Q: Which surface does the binder cover? The target is a Bdellovibrionales protein containing a transcription elongation factor GreA/GreB C-terminal domain.

Target: MDKNQVLQTLLAQLHEDFKILKQAALATYEDATHEETKPENKYDTRALEASYLAGAQAQRVSDTSELILFCQNLRIRPQEKVAVGALVTVETTGKKNYFFFLPKGGGITIQDGTEQIQVMTPSSPLGKALLGLSQGDTAEITMSGQKKVYEILAVI

Starting 64-residue minibinder: SIEKIIKKLELNAKAAKKRLKEIANLIENNGEPSEEAEKEAKDLKAILAKIKKTLKKLKKEASQ

A: The binder's two helices cover a helical face mixing small, hydrophobic and charged side chains, and reach the target's Gly106 and Gly107. All structures and binding effects here are computed estimates, untested by experiment.

Q: The first round edits the binder with leucine in place of Ile5, methionine in place of Glu22 and arginine in place of Glu28. Only Glu22 has steady contacts, against target Gly107 and Ile108, near Asp17. Does affinity go up or down?

A: Down, by prediction, with no reliable pose. No single edit can be blamed, and the start remains the working design.

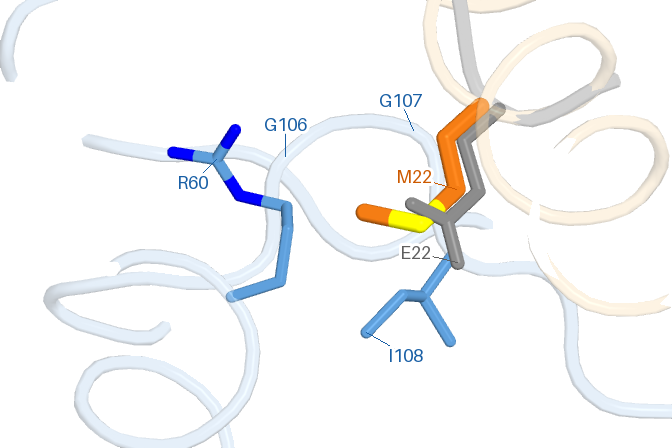
Methionine (orange) in place of Glu22 (gray), with target Arg60, Gly107 and Ile108 (blue). Dashes in these pictures mark polar contacts in a single prediction; the discussion ignores those that don't recur across predictions.

Q: How would you characterise aspartate in place of Thr54, which hydrogen-bonds to target Glu49?

A: Predicted binding improves, and the edit stays. Asp54 forms a salt bridge with target Arg46, and binder Lys50 gains one with target Glu49. Complementary charges probably help.

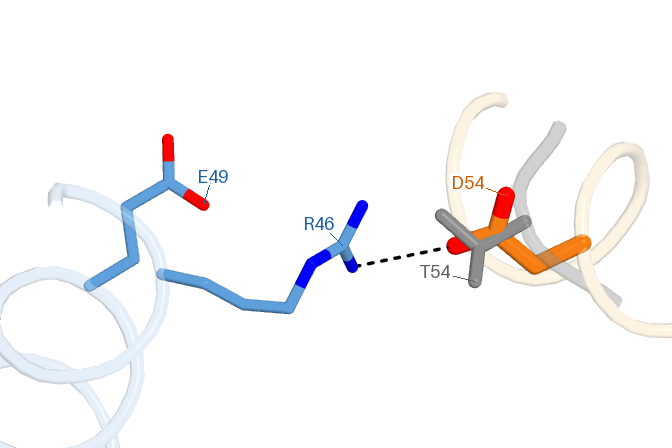
Aspartate in place of Thr54, with target Arg46 and Glu49.

Q: Leu11 rests against target Gln23 and Ala24. True or false: tyrosine in its place weakens binding.

A: False; modelled binding is roughly equal. The ring meets the same residues, apparently adding little, so leucine stays.

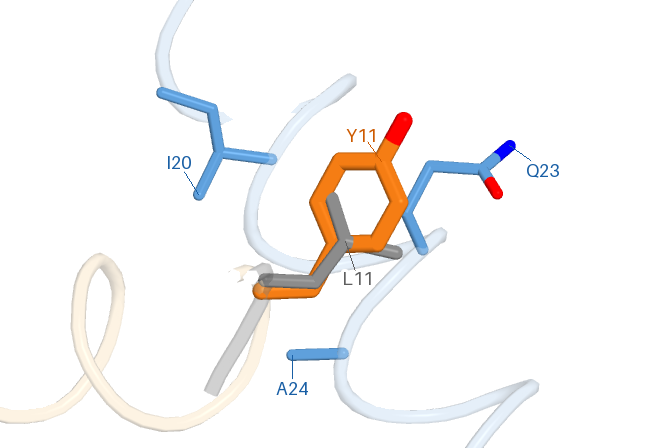
Tyrosine in place of Leu11, with target Ile20, Gln23 and Ala24.

Q: Asn30 touches target Met120 and shares a backbone hydrogen bond with Leu126. Which way does tryptophan in its place push affinity?

A: Down, in the prediction, leaving no dependable pose. The large ring may not fit there.

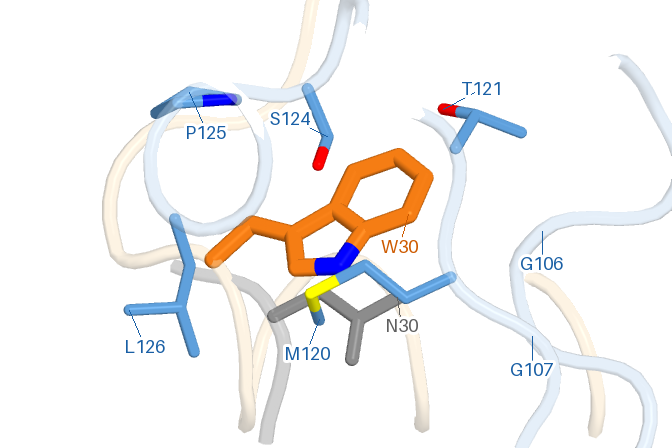
Tryptophan in place of Asn30, with target Met120 and Leu126.

Q: What about histidine in place of Asn25, which lies against target Gly107 and hydrogen-bonds to its backbone?

A: Computed binding is greatly impaired, and the pose is uncertain. Histidine may be unable to reproduce the compact amide's hydrogen bond.

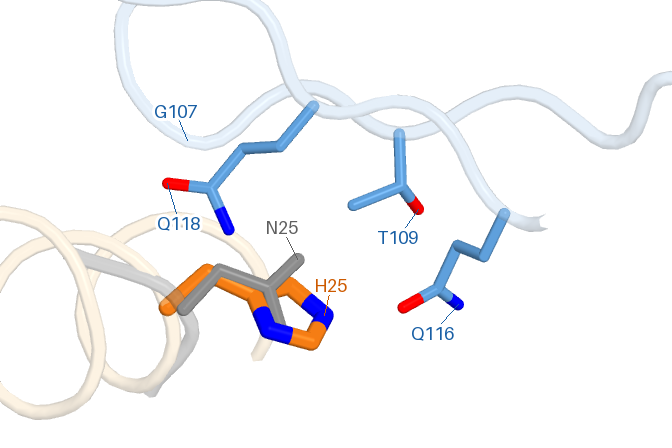
Histidine in place of Asn25, with target Gly107 and Thr109.

Q: True or false: methionine in place of Glu22 alone, against target Gly107 and Ile108, loosens binding.

A: True, as modelled, and no convincing pose emerges. Greasy contact alone seems insufficient there.

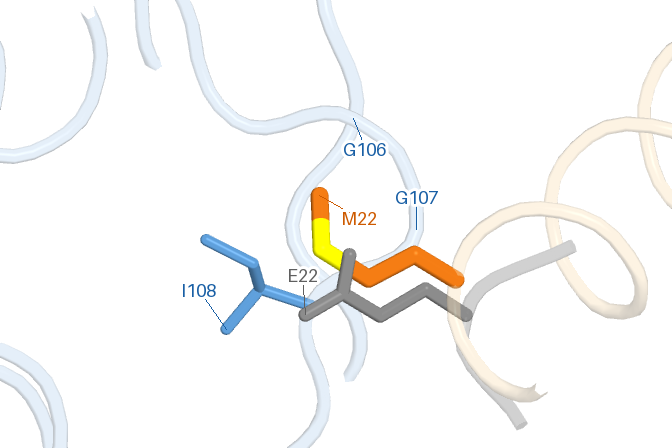
Methionine in place of Glu22, with target Gly106, Gly107 and Ile108.

Q: Ile27 only grazes target Met143. Does methionine in its place raise or lower affinity?

A: Neither, the prediction suggests, so isoleucine stays. Contact remains marginal. The binder loses Asn30's backbone bond and Lys50's salt bridge without evident cost.

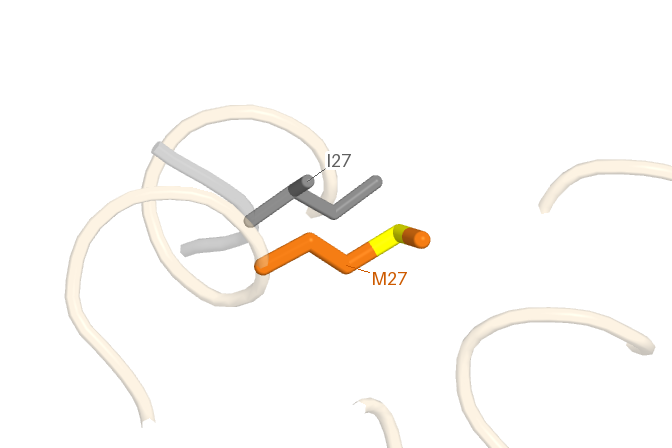
Methionine in place of Ile27, with no target residue close enough to draw.

Q: Characterise arginine in place of Lys8 together with histidine in place of Asn25. Lys8 touches target Ala27 and pairs with Asp31; Asn25 bonds to target Gly107.

A: Predicted binding is impaired. Arg8 adds a salt bridge to target Glu30, and contacts appear with target Tyr52 and Gln118. His25 touches target Gly107 and Thr109 but lacks the backbone bond, a loss that may outweigh those gains.

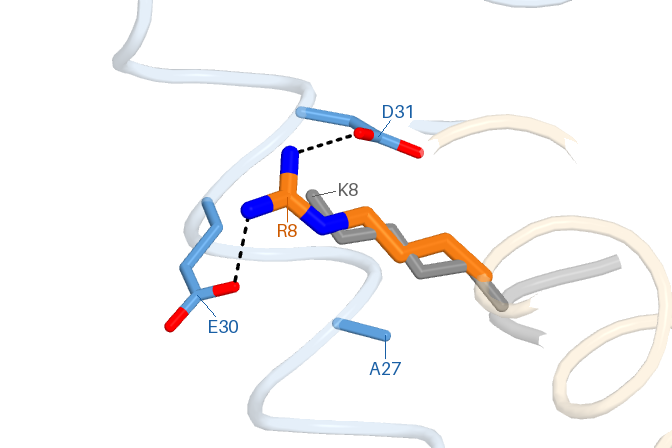
Arginine in place of Lys8, with target Ala27, Glu30 and Asp31.

Q: True or false: isoleucine in place of Asn30, beside target Met120 and Leu126, weakens binding.

A: True; expected binding is far weaker, with no trustworthy pose. Since tryptophan also loses, asparagine's polarity or backbone preferences may matter at this helix end.

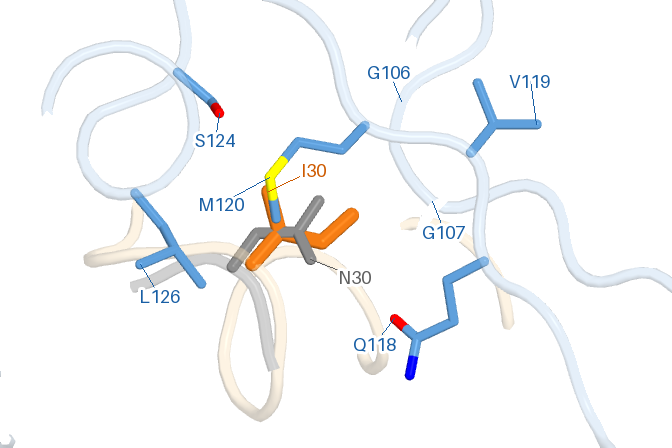
Isoleucine in place of Asn30, with target Met120 and Leu126.

Q: Take threonine in place of Ile5, which lacks steady contacts, and tyrosine in place of Leu11, against target Gln23 and Ala24. Up or down?

A: Up, by prediction, and both join the working design. Their own contacts are unchanged, but binder Lys8 pairs with target Glu30, and binder Asn12 gains packing and a hydrogen bond at target Ala24. Lys50 loses its bridge. Tyrosine alone is neutral, so threonine or the combination may act indirectly.

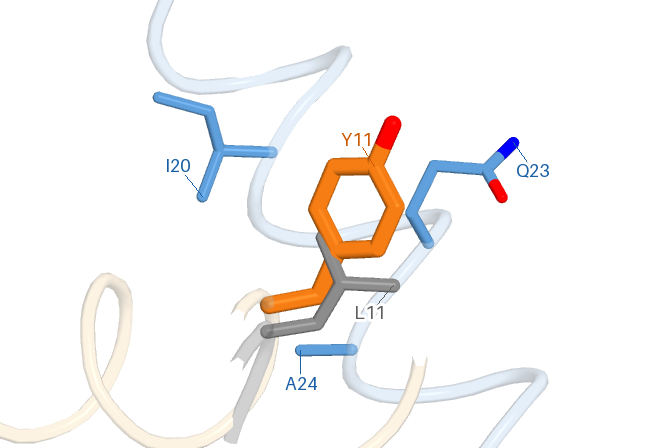
Tyrosine in place of Leu11, with target Ile20, Gln23 and Ala24.

Q: How does glutamine in place of Glu22, against target Gly107 and Ile108, fare?

A: Modelled binding is greatly impaired, without a settled pose. Glutamine keeps the shape but removes the charge, suggesting that the carboxylate matters, though the contacts don't explain why.

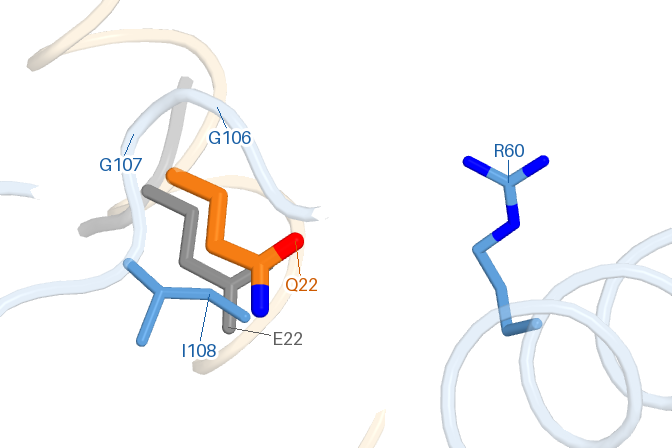
Glutamine in place of Glu22, with target Arg60, Gly107 and Ile108.

Q: Consider glutamine in place of Lys14, isoleucine in place of Leu26 and lysine in place of Glu32. The originals touch target Ile20, the glycine pair and Ser124, respectively. True or false: binding weakens.

A: False; it is predicted to be about equal, and none is kept. All three lose some contact, perhaps offset by binder Asn29 settling against target Met120 and Leu126.

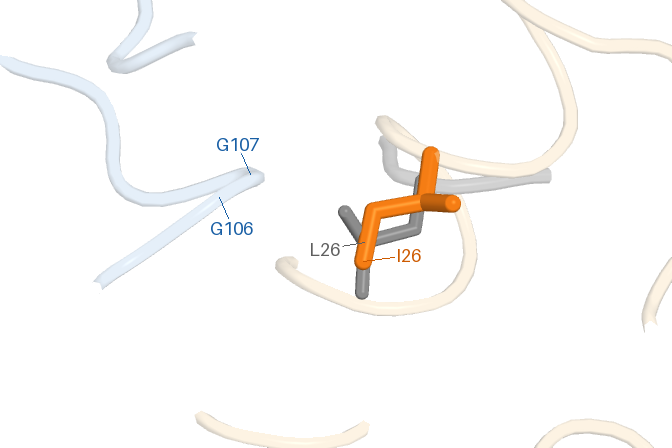
Isoleucine in place of Leu26, with target Gly106 and Gly107.

Q: Where does affinity go with histidines in place of Asn25 and Asn29, which hydrogen-bond to target Gly107 and Gln118?

A: Far down, as computed, with no reliable placement. His25 alone does comparable harm, so His29's part is unclear.

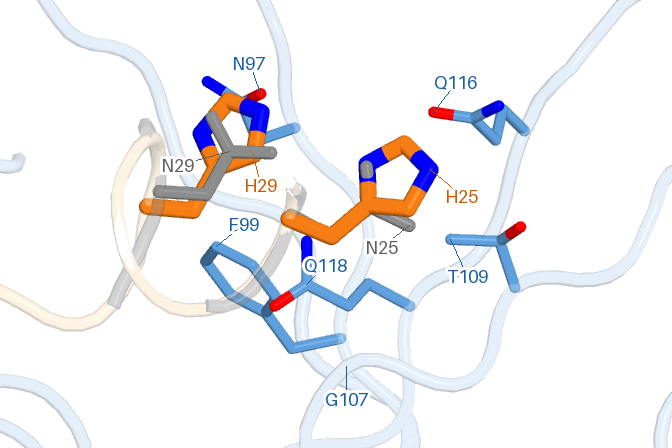
Histidines in place of Asn25 and Asn29, with target Phe99, Gly107 and Gln118.

Q: Characterise isoleucine in place of Lys18, which forms a salt bridge with target Asp17.

A: Predicted binding improves, and the edit is kept. Ile18 lies against target Asp17 and Ile20. Hydrophobic packing plausibly outweighs losing the bridge and hydrogen bonds from binder Asn12 and Asn29.

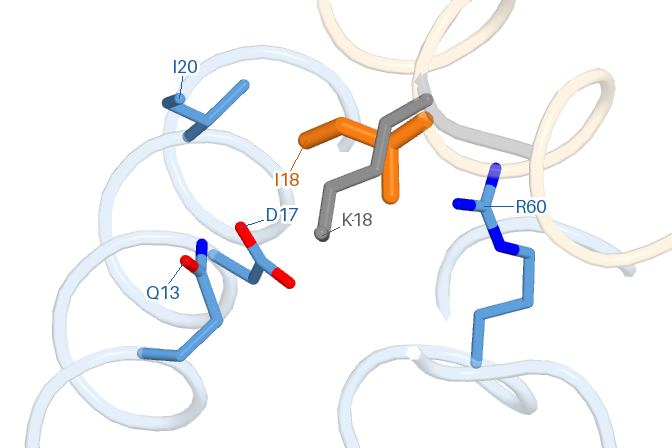
Isoleucine in place of Lys18, with target Asp17 and Ile20.

Q: Take asparagine in place of Glu22, on target Gly107 and Ile108, with glutamine in place of Glu32, which brushes target Pro125. True or false: binding loosens.

A: True, greatly so in the model. Asn22 keeps the packing and Gln32 stays peripheral. Binder Glu40 pairs with target Arg60, but binder Asn30 loses its hold on target Gln118, Met120 and Leu126. That loss or Glu22's missing charge may be responsible; neither edit is isolated.

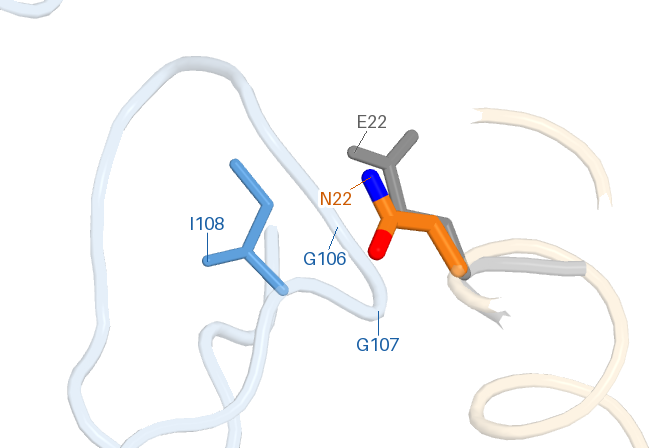
Asparagine in place of Glu22, with target Gly106, Gly107 and Ile108.

Q: Now lysine in place of Asn12, alanine in place of Asn29 and leucine in place of Ile47. Asn12 touches target Ala24 and bonds to Thr28 and Gln57; Asn29 skims target Phe99, Tyr150 and their neighbours; Ile47 grazes target Leu53. Up or down?

A: Up, by prediction, and all are kept. Lys12 meets target Ala27 and Thr28, taking over the Asp31 bridge from binder Lys8. Ala29 touches target Phe99, its backbone bonding to Tyr150, and Leu47 rests on target Leu53. Binder Asn30 trades target Gln118 and Met120 for Pro125 and Leu126 contacts, while binder Glu32 bonds to target Ser144. The fit seems closer, but no edit earns sole credit.

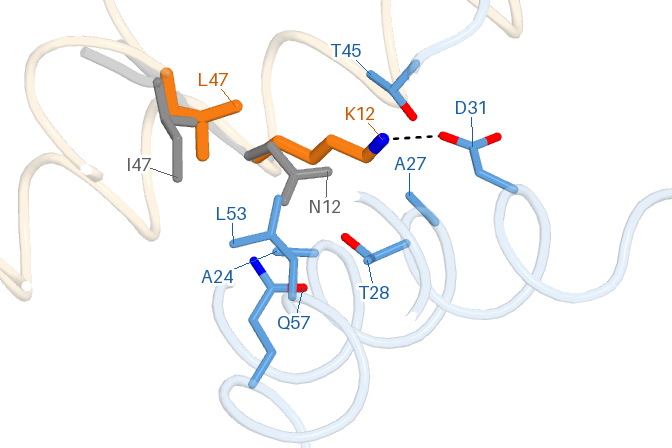
Lysine in place of Asn12 and leucine in place of Ile47, with target Thr28, Asp31 and Leu53.

Q: Characterise histidine in place of Ala15, whose backbone bonds to target Arg60, with leucine in place of Glu22, on target Gly107 and Ile108.

A: Computed binding is greatly impaired. The pose changes: His15 has no steady partner, and Leu22 meets target Leu69 and Phe70. Either added bulk or lost charge could disfavor the original site.

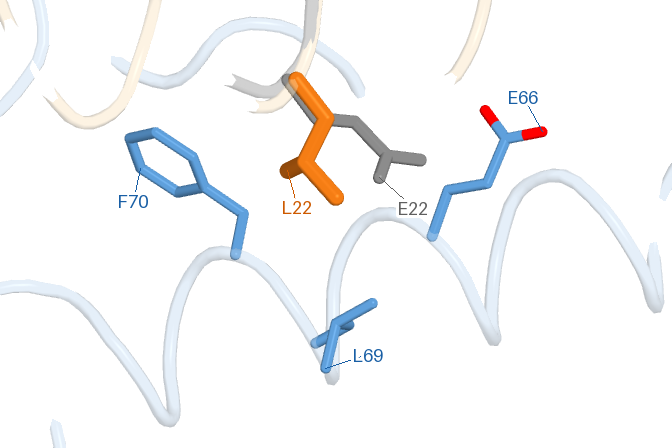
Leucine in place of Glu22, with the old binder laid onto the new pose beside target Glu66, Leu69 and Phe70.

Q: Which design comes out best?

A: The working design carrying Thr5, Tyr11, Lys12, Ile18, Ala29, Leu47 and Asp54. It has a confidently modelled interface and is predicted to bind far better than the start.

Final sequence: SIEKTIKKLEYKAKAAKIRLKEIANLIEANGEPSEEAEKEAKDLKALLAKIKKDLKKLKKEASQ

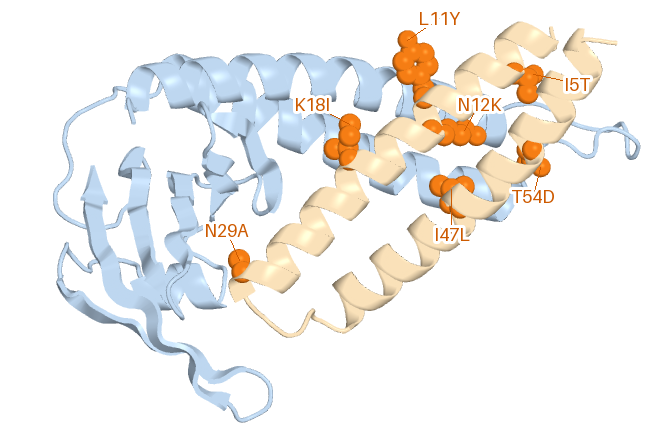
The final complex, with the target pale blue, the binder pale orange and changed side chains as orange spheres.

Q: What does this target want from a binder?

A: The predictions favor an interface carried mainly by the first helix. Lysines at binder positions 8 and 12 suit target Glu30 and Asp31, Tyr11 and hydrophobic Ile18 cover target Ile20, and small Ala29 fits against target Phe99. On the second helix, Leu47 suits target Leu53. Asp54 helps when introduced, although its salt bridge is absent from the final interface.

Above all, the predictions favor keeping acidic Glu22 beside target Gly107 and Ile108, and the small amides Asn25 and Asn30 bonded to the target's backbone. They disfavor uncharged replacements at binder position 22, histidine at 25 and bulky hydrophobic side chains at 30.